# Fitting a minibinder to a helical surface of Ist1

Greasy and charged side chains lie close together at this site on Ist1, a vacuolar protein sorting-associated protein from flowering plants. A binder must cover the nonpolar ones without stranding the polar ones away from water.

The target sequence is: MGKKLNAIIGRSTKKTSKLKALFNLCVSRITILRNQHQTRCSQARGDITQLLQLGLQDRALFRAEQVIKEQNLLDVFVMIEGYCNLLTERVVLLEYQIDRLLHSECPDELREAISSLIFAASRSGELPELQDIRRKFADKFGREFASAAVNLLSDCRVNPMVKYIKENRMNAWISVYLPFSETH

The starting minibinder, which meets the site with two helices, is: MSRRRSSAAEERAARRRGRAALIRFLEALAARESGGGESRAEYYIKRARFFEAYVQYQEVLRRRRRRRRR

The two are predicted to dock like this:
Amino acid sequence: MGKKLNAIIGRSTKKTSKLKALFNLCVSRITILRNQHQTRCSQARGDITQLLQLGLQDRALFRAEQVIKEQNLLDVFVMIEGYCNLLTERVVLLEYQIDRLLHSECPDELREAISSLIFAASRSGELPELQDIRRKFADKFGREFASAAVNLLSDCRVNPMVKYIKENRMNAWISVYLPFSETH
Amino acid sequence: MSRRRSSAAEERAARRRGRAALIRFLEALAARESGGGESRAEYYIKRARFFEAYVQYQEVLRRRRRRRRR
Repeated sequence: MGKKLNAIIGRSTKKTSKLKALFNLCVSRITILRNQHQTRCSQARGDITQLLQLGLQDRALFRAEQVIKEQNLLDVFVMIEGYCNLLTERVVLLEYQIDRLLHSECPDELREAISSLIFAASRSGELPELQDIRRKFADKFGREFASAAVNLLSDCRVNPMVKYIKENRMNAWISVYLPFSETH
Repeated sequence: MSRRRSSAAEERAARRRGRAALIRFLEALAARESGGGESRAEYYIKRARFFEAYVQYQEVLRRRRRRRRR
């Protein structure tokens, strides 16, 4: 009796380790990306200060747009990291759902985290691990559920801060994707 | 002449407010980058005020350009 239970727990632990490994890899990549974008932000802040000292206020204002974009992205990375850490702590619940069901409902208490990661994956190309996580969630909870998060349909529960950072601020400040705004 | 100076004065005032708001935003950003705990709310407040001042300045510039064309 104890050996059968240990075998089941051990098998679930192996699946848990693979999904947990994806979350950990995503967090590790976020650490690298945050450092890169923080450095760009610090340099841009110094540039703005220098432009203001030179009286070049219109150029300083243009450079400030980049700083805000960098800070928005850093805020998104903090949220993705938080969701990955939460799901790592709750990974046994996720694996239990896999083992039990031919159909799976997303646990209500994790719905914000899961939906927000799916949405972020659809808008970000810098996190390849997030694409793998998105695909696993689509397989586990259904493609209709995943599509609702990607398209921000009603009842999707994508975090409003993630929606706001990616959707509204870019439209307000950047009318068109331009090489000058990307190249510095 | 009086109206022209009023328009130029409006632009200078909006430019000064935009500059001041940008400086306060940069200060809040530097505090955020240094890891101060209370700086997070301050960052968003100063960013919102900078964004507001920037939009107002651009609006003043747009209105002044249209007046000059007419």

Structures and outcomes alike are computed, not measured, with each effect inferred by comparing predicted interfaces. Every round makes its replacements in the running best, initially the starting design, and is judged against it. Residues belong to the binder unless marked as Ist1's.

## Round 1: F50R/Y57E

Q: On helix 2, F50 rests against Ist1 L61, A64 and I68, while Y57 touches Ist1 L61 and hydrogen-bonds to its D58. What if both become charged?

A: This is expected to hurt badly, and no reliable binding arrangement emerges. Arginine probably suits the greasy patch poorly, and glutamate may repel Ist1 D58, but their effects cannot be separated.

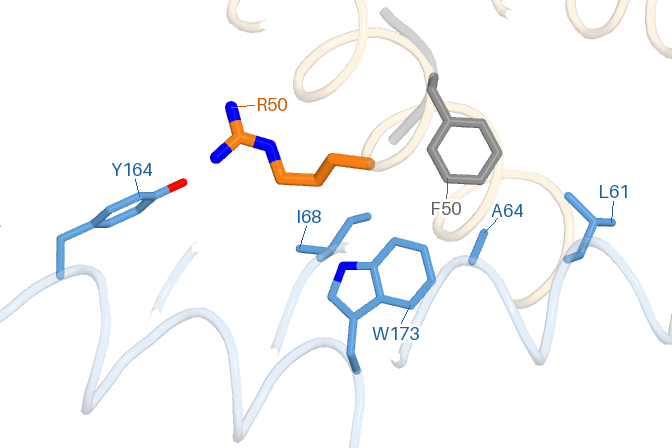
F50R overlaid on the earlier pose near Ist1 L61, A64 and I68, with the old side chain gray, the new one orange and target residues blue. The close-ups each come from a single predicted structure, whose polar contacts are dashed; the text goes by what most predictions agree on, which may be fewer bonds.

## Round 2: L22K/A30F

Q: On helix 1, L22 nestles among Ist1 I48, L52 and A60, and A30 touches Ist1 R45. How do lysine and phenylalanine fare?

A: The pair is expected to hurt severely, leaving the binder's placement uncertain. A charge among nonpolar residues is a plausible cause, as is crowding by the new ring.

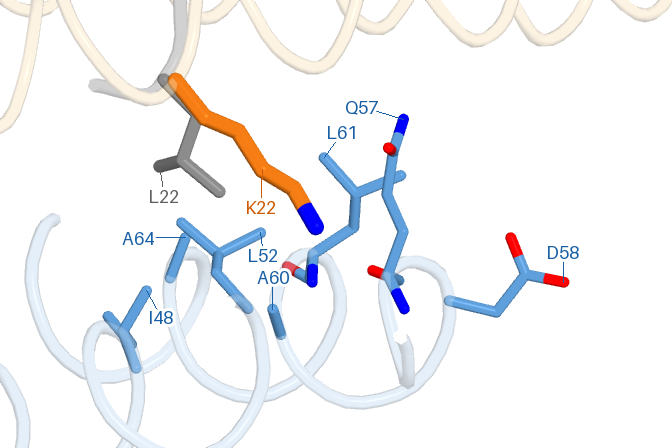
L22K overlaid on the earlier pose, with Ist1 I48, L52 and A60.

## Round 3: R32N/Y43T

Q: R32 hydrogen-bonds to Ist1 Q71 and forms a salt bridge with its D75. Y43 leans on the same glutamine. What does shortening both do?

A: It is expected to hurt greatly. The model finds no convincing complex, perhaps because the shorter side chains cannot reach this polar patch. Either replacement could be responsible.

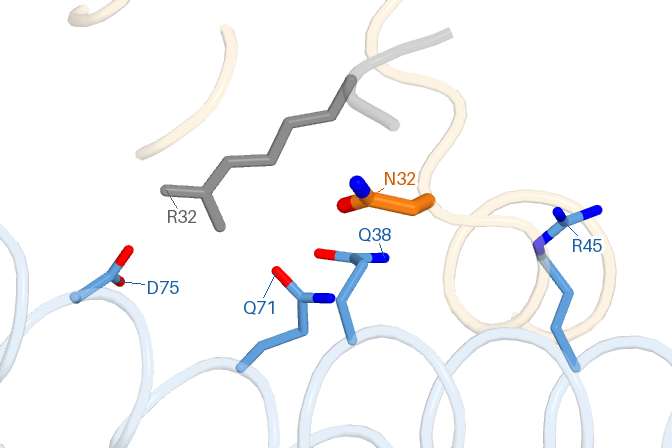
R32N overlaid on the earlier pose, with Ist1 Q71 and D75.

## Round 4: A30E

Q: A30 sits against Ist1 R45. What happens with an acid here?

A: Little change is expected. E30 only grazes the arginine, suggesting that opposite charges gain little without the geometry for a salt bridge.

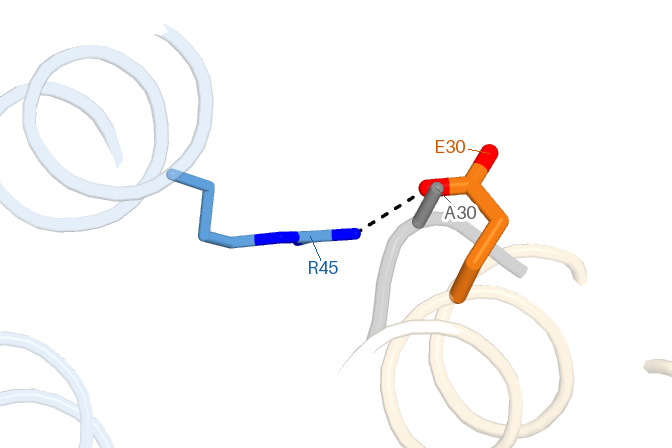
A30E beside Ist1 R45.

## Round 5: L26Y

Q: L26, on helix 1, lies against Ist1 R45 and I48. How does tyrosine compare?

A: Tyrosine is expected to hurt badly, and the binder has no dependable predicted position. The rigid ring and its hydroxyl may not fit the space that leucine fills.

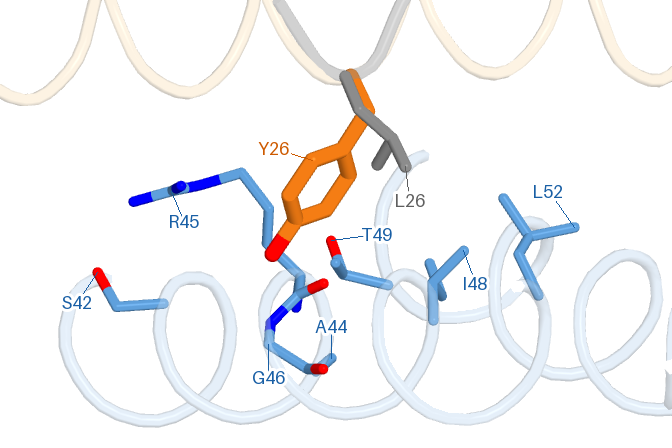
L26Y overlaid on the earlier pose, near Ist1 R45, I48 and T49.

## Round 6: E33H

Q: E33 hydrogen-bonds to Ist1 Q38 and S42 and pairs with its R45. What follows from histidine?

A: Predicted binding stays about level. H33 makes no lasting target contact, and the binder sits differently. The glutamate's bonds seem dispensable, although the altered placement clouds the comparison.

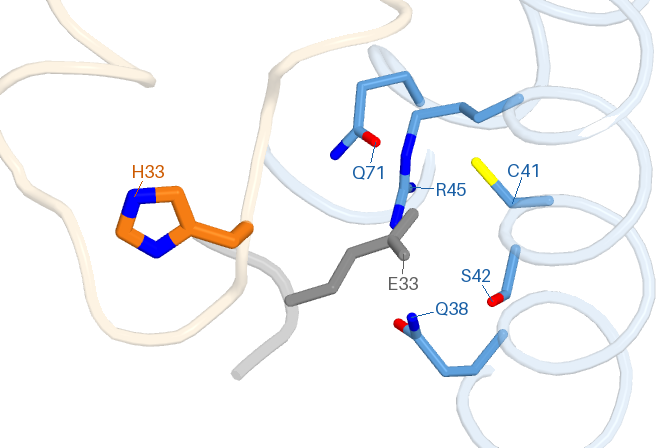
E33H with Ist1 Q38, S42 and R45.

## Round 7: R47Q

Q: R47, on helix 2, touches Ist1 I68 and hydrogen-bonds to its N72. What is the effect of glutamine?

A: It is expected to hurt substantially. Yet Q47 keeps both interactions. Elsewhere, Y44 gains Ist1 N72 and M161, while R32 loses its bond to Ist1 Q71 and Y54 leaves Ist1 W173. These contacts do not clearly explain so large a drop.

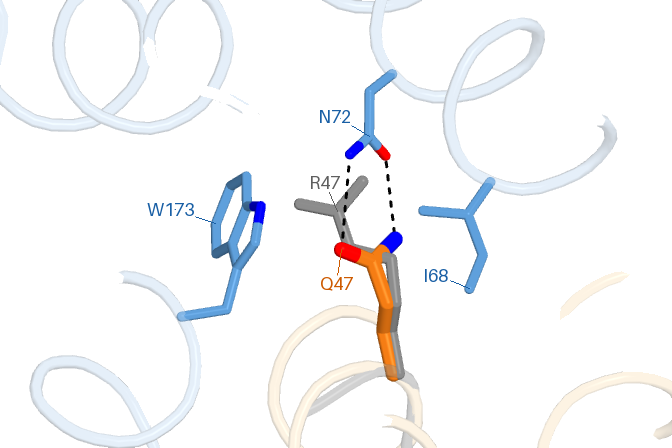
R47Q near Ist1 I68, N72 and W173, with the old binder overlaid on the new pose.

## Round 8: Y54F

Q: The ring of Y54 meets Ist1 L61 and W173. What does removing its hydroxyl do?

A: No real difference is expected. F54 keeps Ist1 L61 and trades the tryptophan for Ist1 Y177, so nonpolar bulk probably matters more than the hydroxyl.

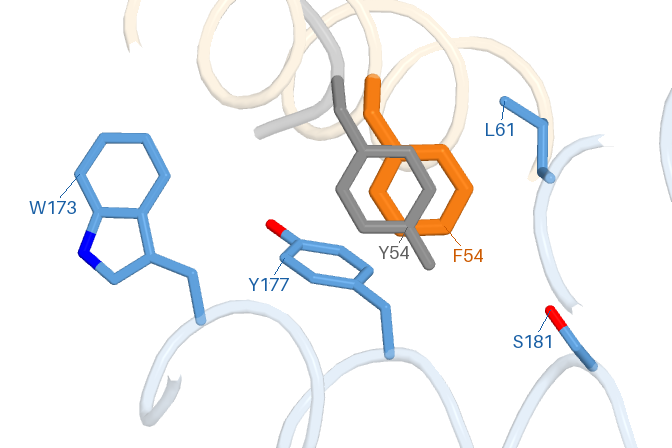
Y54F with Ist1 L61, W173 and Y177.

## Round 9: E33N/R47I

Q: E33 pairs with Ist1 R45, and R47 reaches Ist1 I68 and N72. What if both lose their charge?

A: Together they are expected to hurt heavily. N33 only brushes Ist1 R45, while I47 meets Ist1 I68 and W173 without a hydrogen bond. The binder shifts, and L26 leaves Ist1 I48. Earlier rounds make position 47 the likelier cause, but neither replacement is isolated.

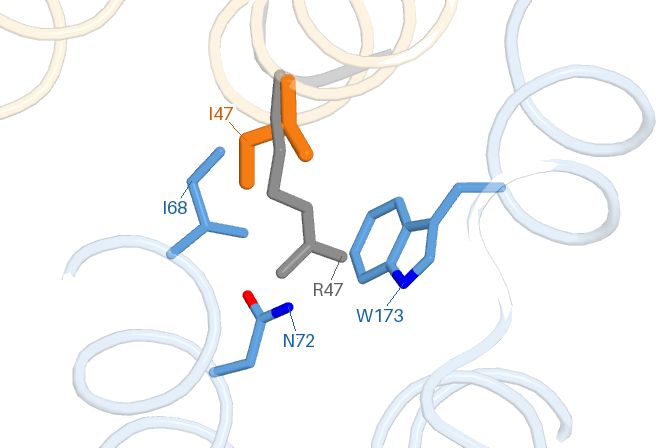
R47I near Ist1 I68, N72 and W173, with the old binder overlaid on the new pose.

## Round 10: F51I/R68A

Q: F51, on helix 2, rests on Ist1 W173, and R68 has no lasting target contact. How do smaller residues fare?

A: The pair is expected to help, and it becomes the running best. I51 fits against Ist1 I68, M170 and I174, while A68 remains out of contact. The binder shifts, moving L22 from Ist1 I48 and L52 toward Ist1 L61 and A64, and bringing Y44 to Ist1 Y177. Branched isoleucine may seat the helix better, though R68A could contribute too.

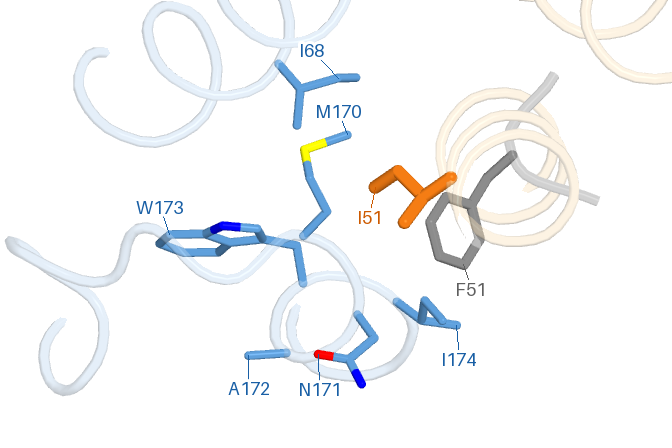
F51I among Ist1 I68, M170, W173 and I174.

## Round 11: Y54M

Q: Y54 now touches Ist1 L61, F62 and M170 and hydrogen-bonds to its E65. What does methionine do here?

A: The predicted result is much the same. M54 keeps the nonpolar neighbors without the hydrogen bond, again suggesting that greasy coverage is what counts.

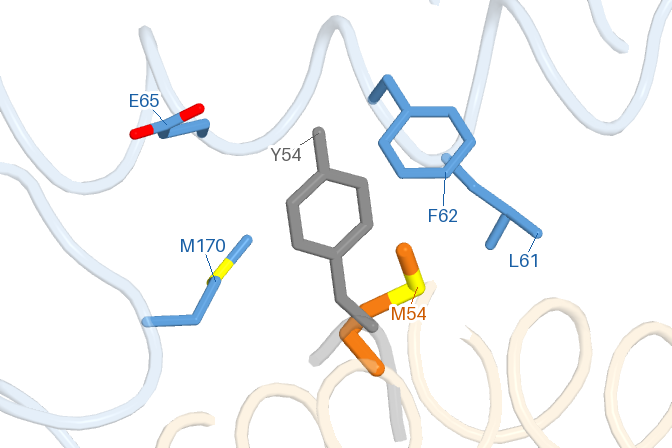
Y54M with Ist1 L61, F62, E65 and M170.

## Round 12: F25W

Q: F25, on helix 1, covers Ist1 V67 and I68. What comes of a larger ring?

A: Tryptophan is expected to hurt. It keeps the same partners, but L29 leaves Ist1 Q71 and R32 loses its salt bridge to Ist1 D75. Despite some gains elsewhere, the extra bulk may unsettle this stretch of helix.

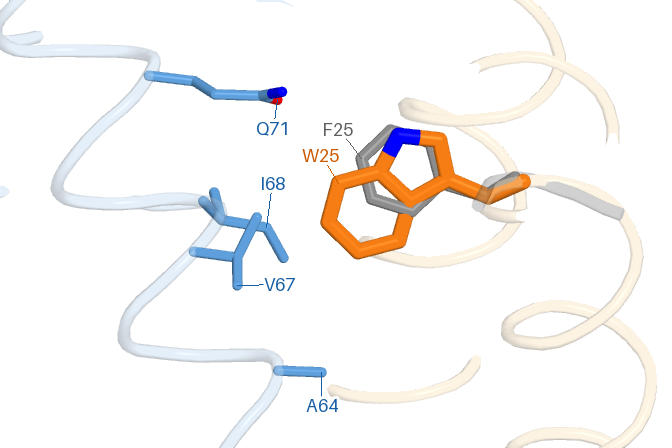
F25W beside Ist1 V67, I68 and Q71.

## Round 13: R40E/R47T

Q: R40 has no stable partner on the target. R47 now touches Ist1 I68 and Y177, hydrogen-bonds to its N72 and pairs with its D75. What happens when both arginines go?

A: The pair is predicted to be roughly neutral. E40 makes no lasting contact, and T47 retains only Ist1 Y177. The shifted interface may depend less on R47, or R40E may offset a loss.

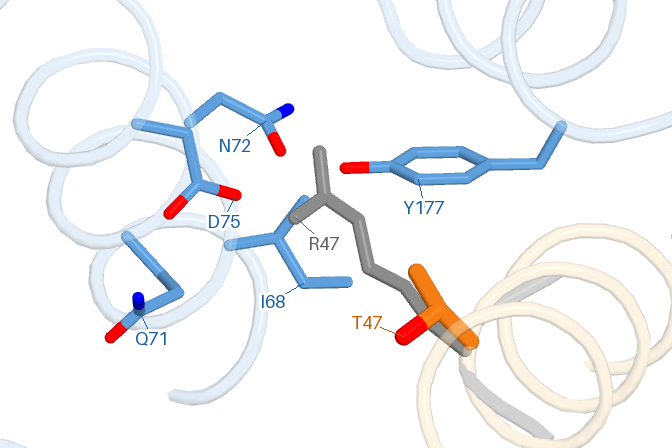
R47T with Ist1 I68, N72, D75 and Y177.

## Round 14: R47K

Q: R47 spans Ist1 I68, N72, D75 and Y177. How does lysine compare?

A: It is expected neither to help nor to hurt. K47 preserves those contacts and adds a hydrogen bond to Ist1 Y177, while R32 and Y44 lose their links to Ist1 D75. Another long, positive side chain apparently serves equally well.

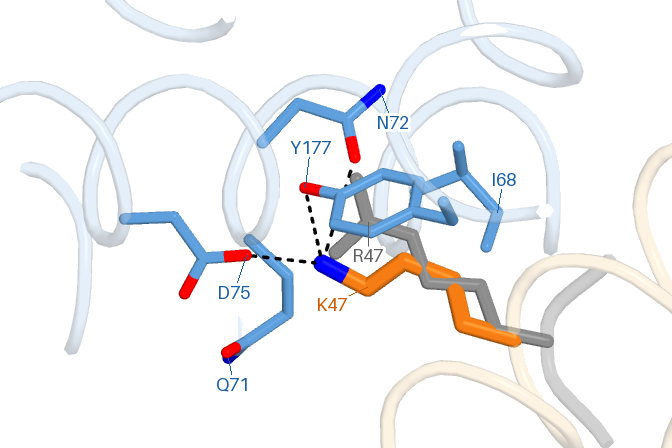
R47K with Ist1 I68, N72, D75 and Y177.

## Round 15: F25R/Q58N

Q: F25 lies over Ist1 V67 and I68, whereas Q58 just skims Ist1 F62. What do arginine and asparagine bring?

A: They are expected to hurt severely, and no trustworthy complex is predicted. A charge on the nonpolar patch is the likelier problem, though Q58N is not tested alone.

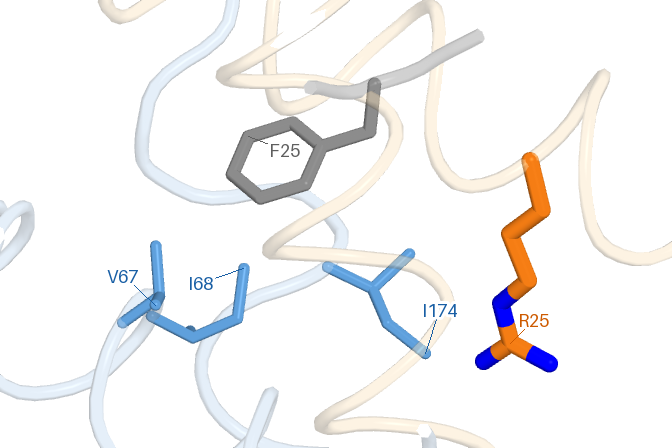
F25R overlaid on the earlier pose, near Ist1 V67 and I68.

## Round 16: R15H/R19M

Q: On helix 1, R15 touches Ist1 Q57 and forms a salt bridge with its D58, while R19 lies along Ist1 L52 and Q57. What if both are replaced?

A: Predicted binding hardly moves. H15 hydrogen-bonds to Ist1 D58, and M19 meets Ist1 Q57 and L61. These substitute contacts may make up for the lost ones.

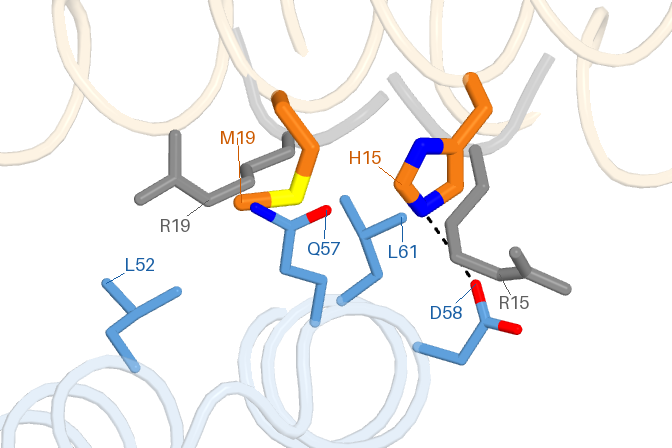
R15H/R19M with Ist1 L52, Q57, D58 and L61.

## Round 17: Y43E

Q: Y43, on helix 2, now hydrogen-bonds to Ist1 Q71. What is the effect of glutamate?

A: It is expected to help, and this design becomes the running best. E43 gives up that bond and lies near the like charge of Ist1 D75. R47 gains contact with Ist1 Q71, but Y44 loses its bond to the aspartate. The contacts do not account for the improvement.

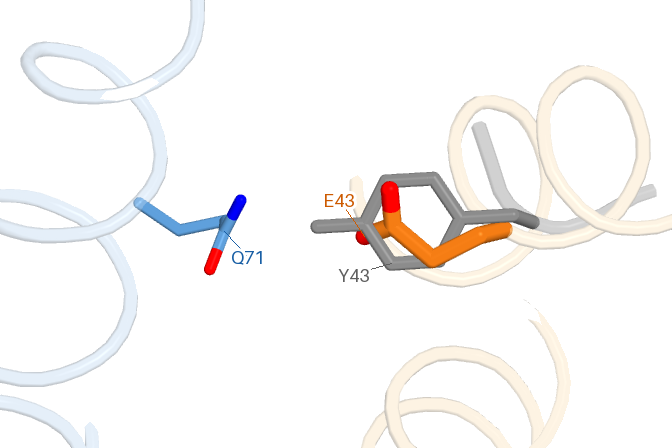
Y43E beside Ist1 Q71.

## Round 18: Y44I/E52V

Q: Y44 rests against Ist1 M161 and Y177, and E52 against Ist1 I174. How do short, branched side chains fare?

A: The combination is expected to hurt. Neither new residue keeps a lasting target contact, and the binder sits differently. Lost reach is a plausible reason, at either position or both.

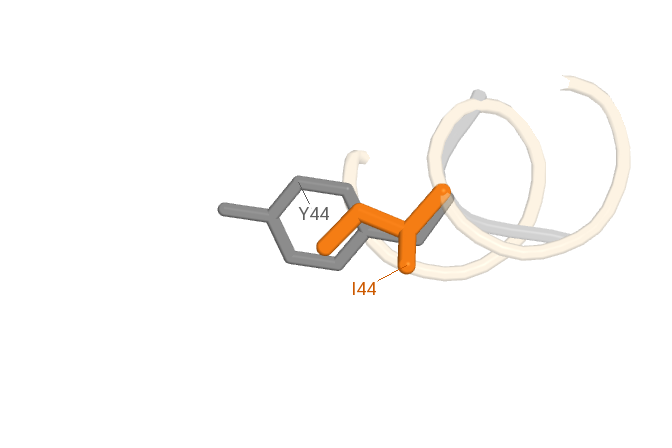
Y44I, with the old binder overlaid on the new pose and no target residue close enough to draw.

## What Ist1 asks of a binder

The best design overall carries Y43E/F51I/R68A and is predicted to bind far better than the start, with a confidently modelled interface.

Its sequence is: MSRRRSSAAEERAARRRGRAALIRFLEALAARESGGGESRAEEYIKRARFIEAYVQYQEVLRRRRRRARR

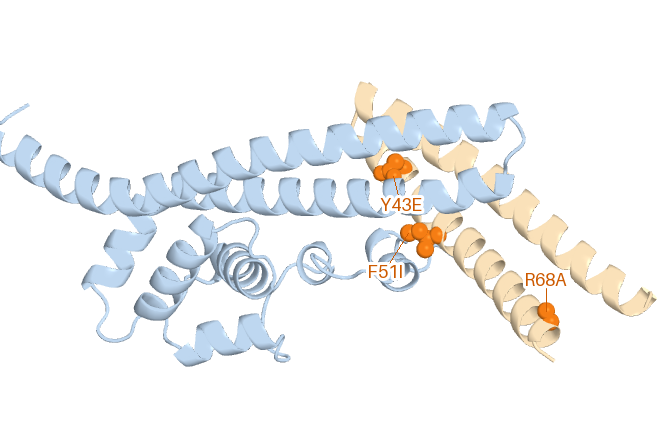
The final complex, with Ist1 pale blue, the binder pale orange and side chains that differ from the start as orange spheres.

The predictions favor a closely fitted nonpolar core. On helix 1, L22 meets Ist1 A60, L61 and A64, F25 covers Ist1 V67 and I68, and L26 touches Ist1 I48. On helix 2, F50 spans Ist1 L61, A64 and I68, and I51 reaches Ist1 I68, M170, W173 and I174. Position 54 accepts tyrosine, phenylalanine or methionine in the designs tested.

Around this core, they favor arginine or lysine at 47, facing Ist1 N72 and D75, and glutamate over tyrosine at 43. R32, Y44, E52 and Y57 are reasonable to keep, although each is replaced only as part of a pair. Positions 15, 19, 30 and 33 appear more forgiving.

The predictions argue against larger rings at 25 and 26, against glutamine at 47 in the starting design and, on evidence from paired replacements, against charges at 22, 25 and 50.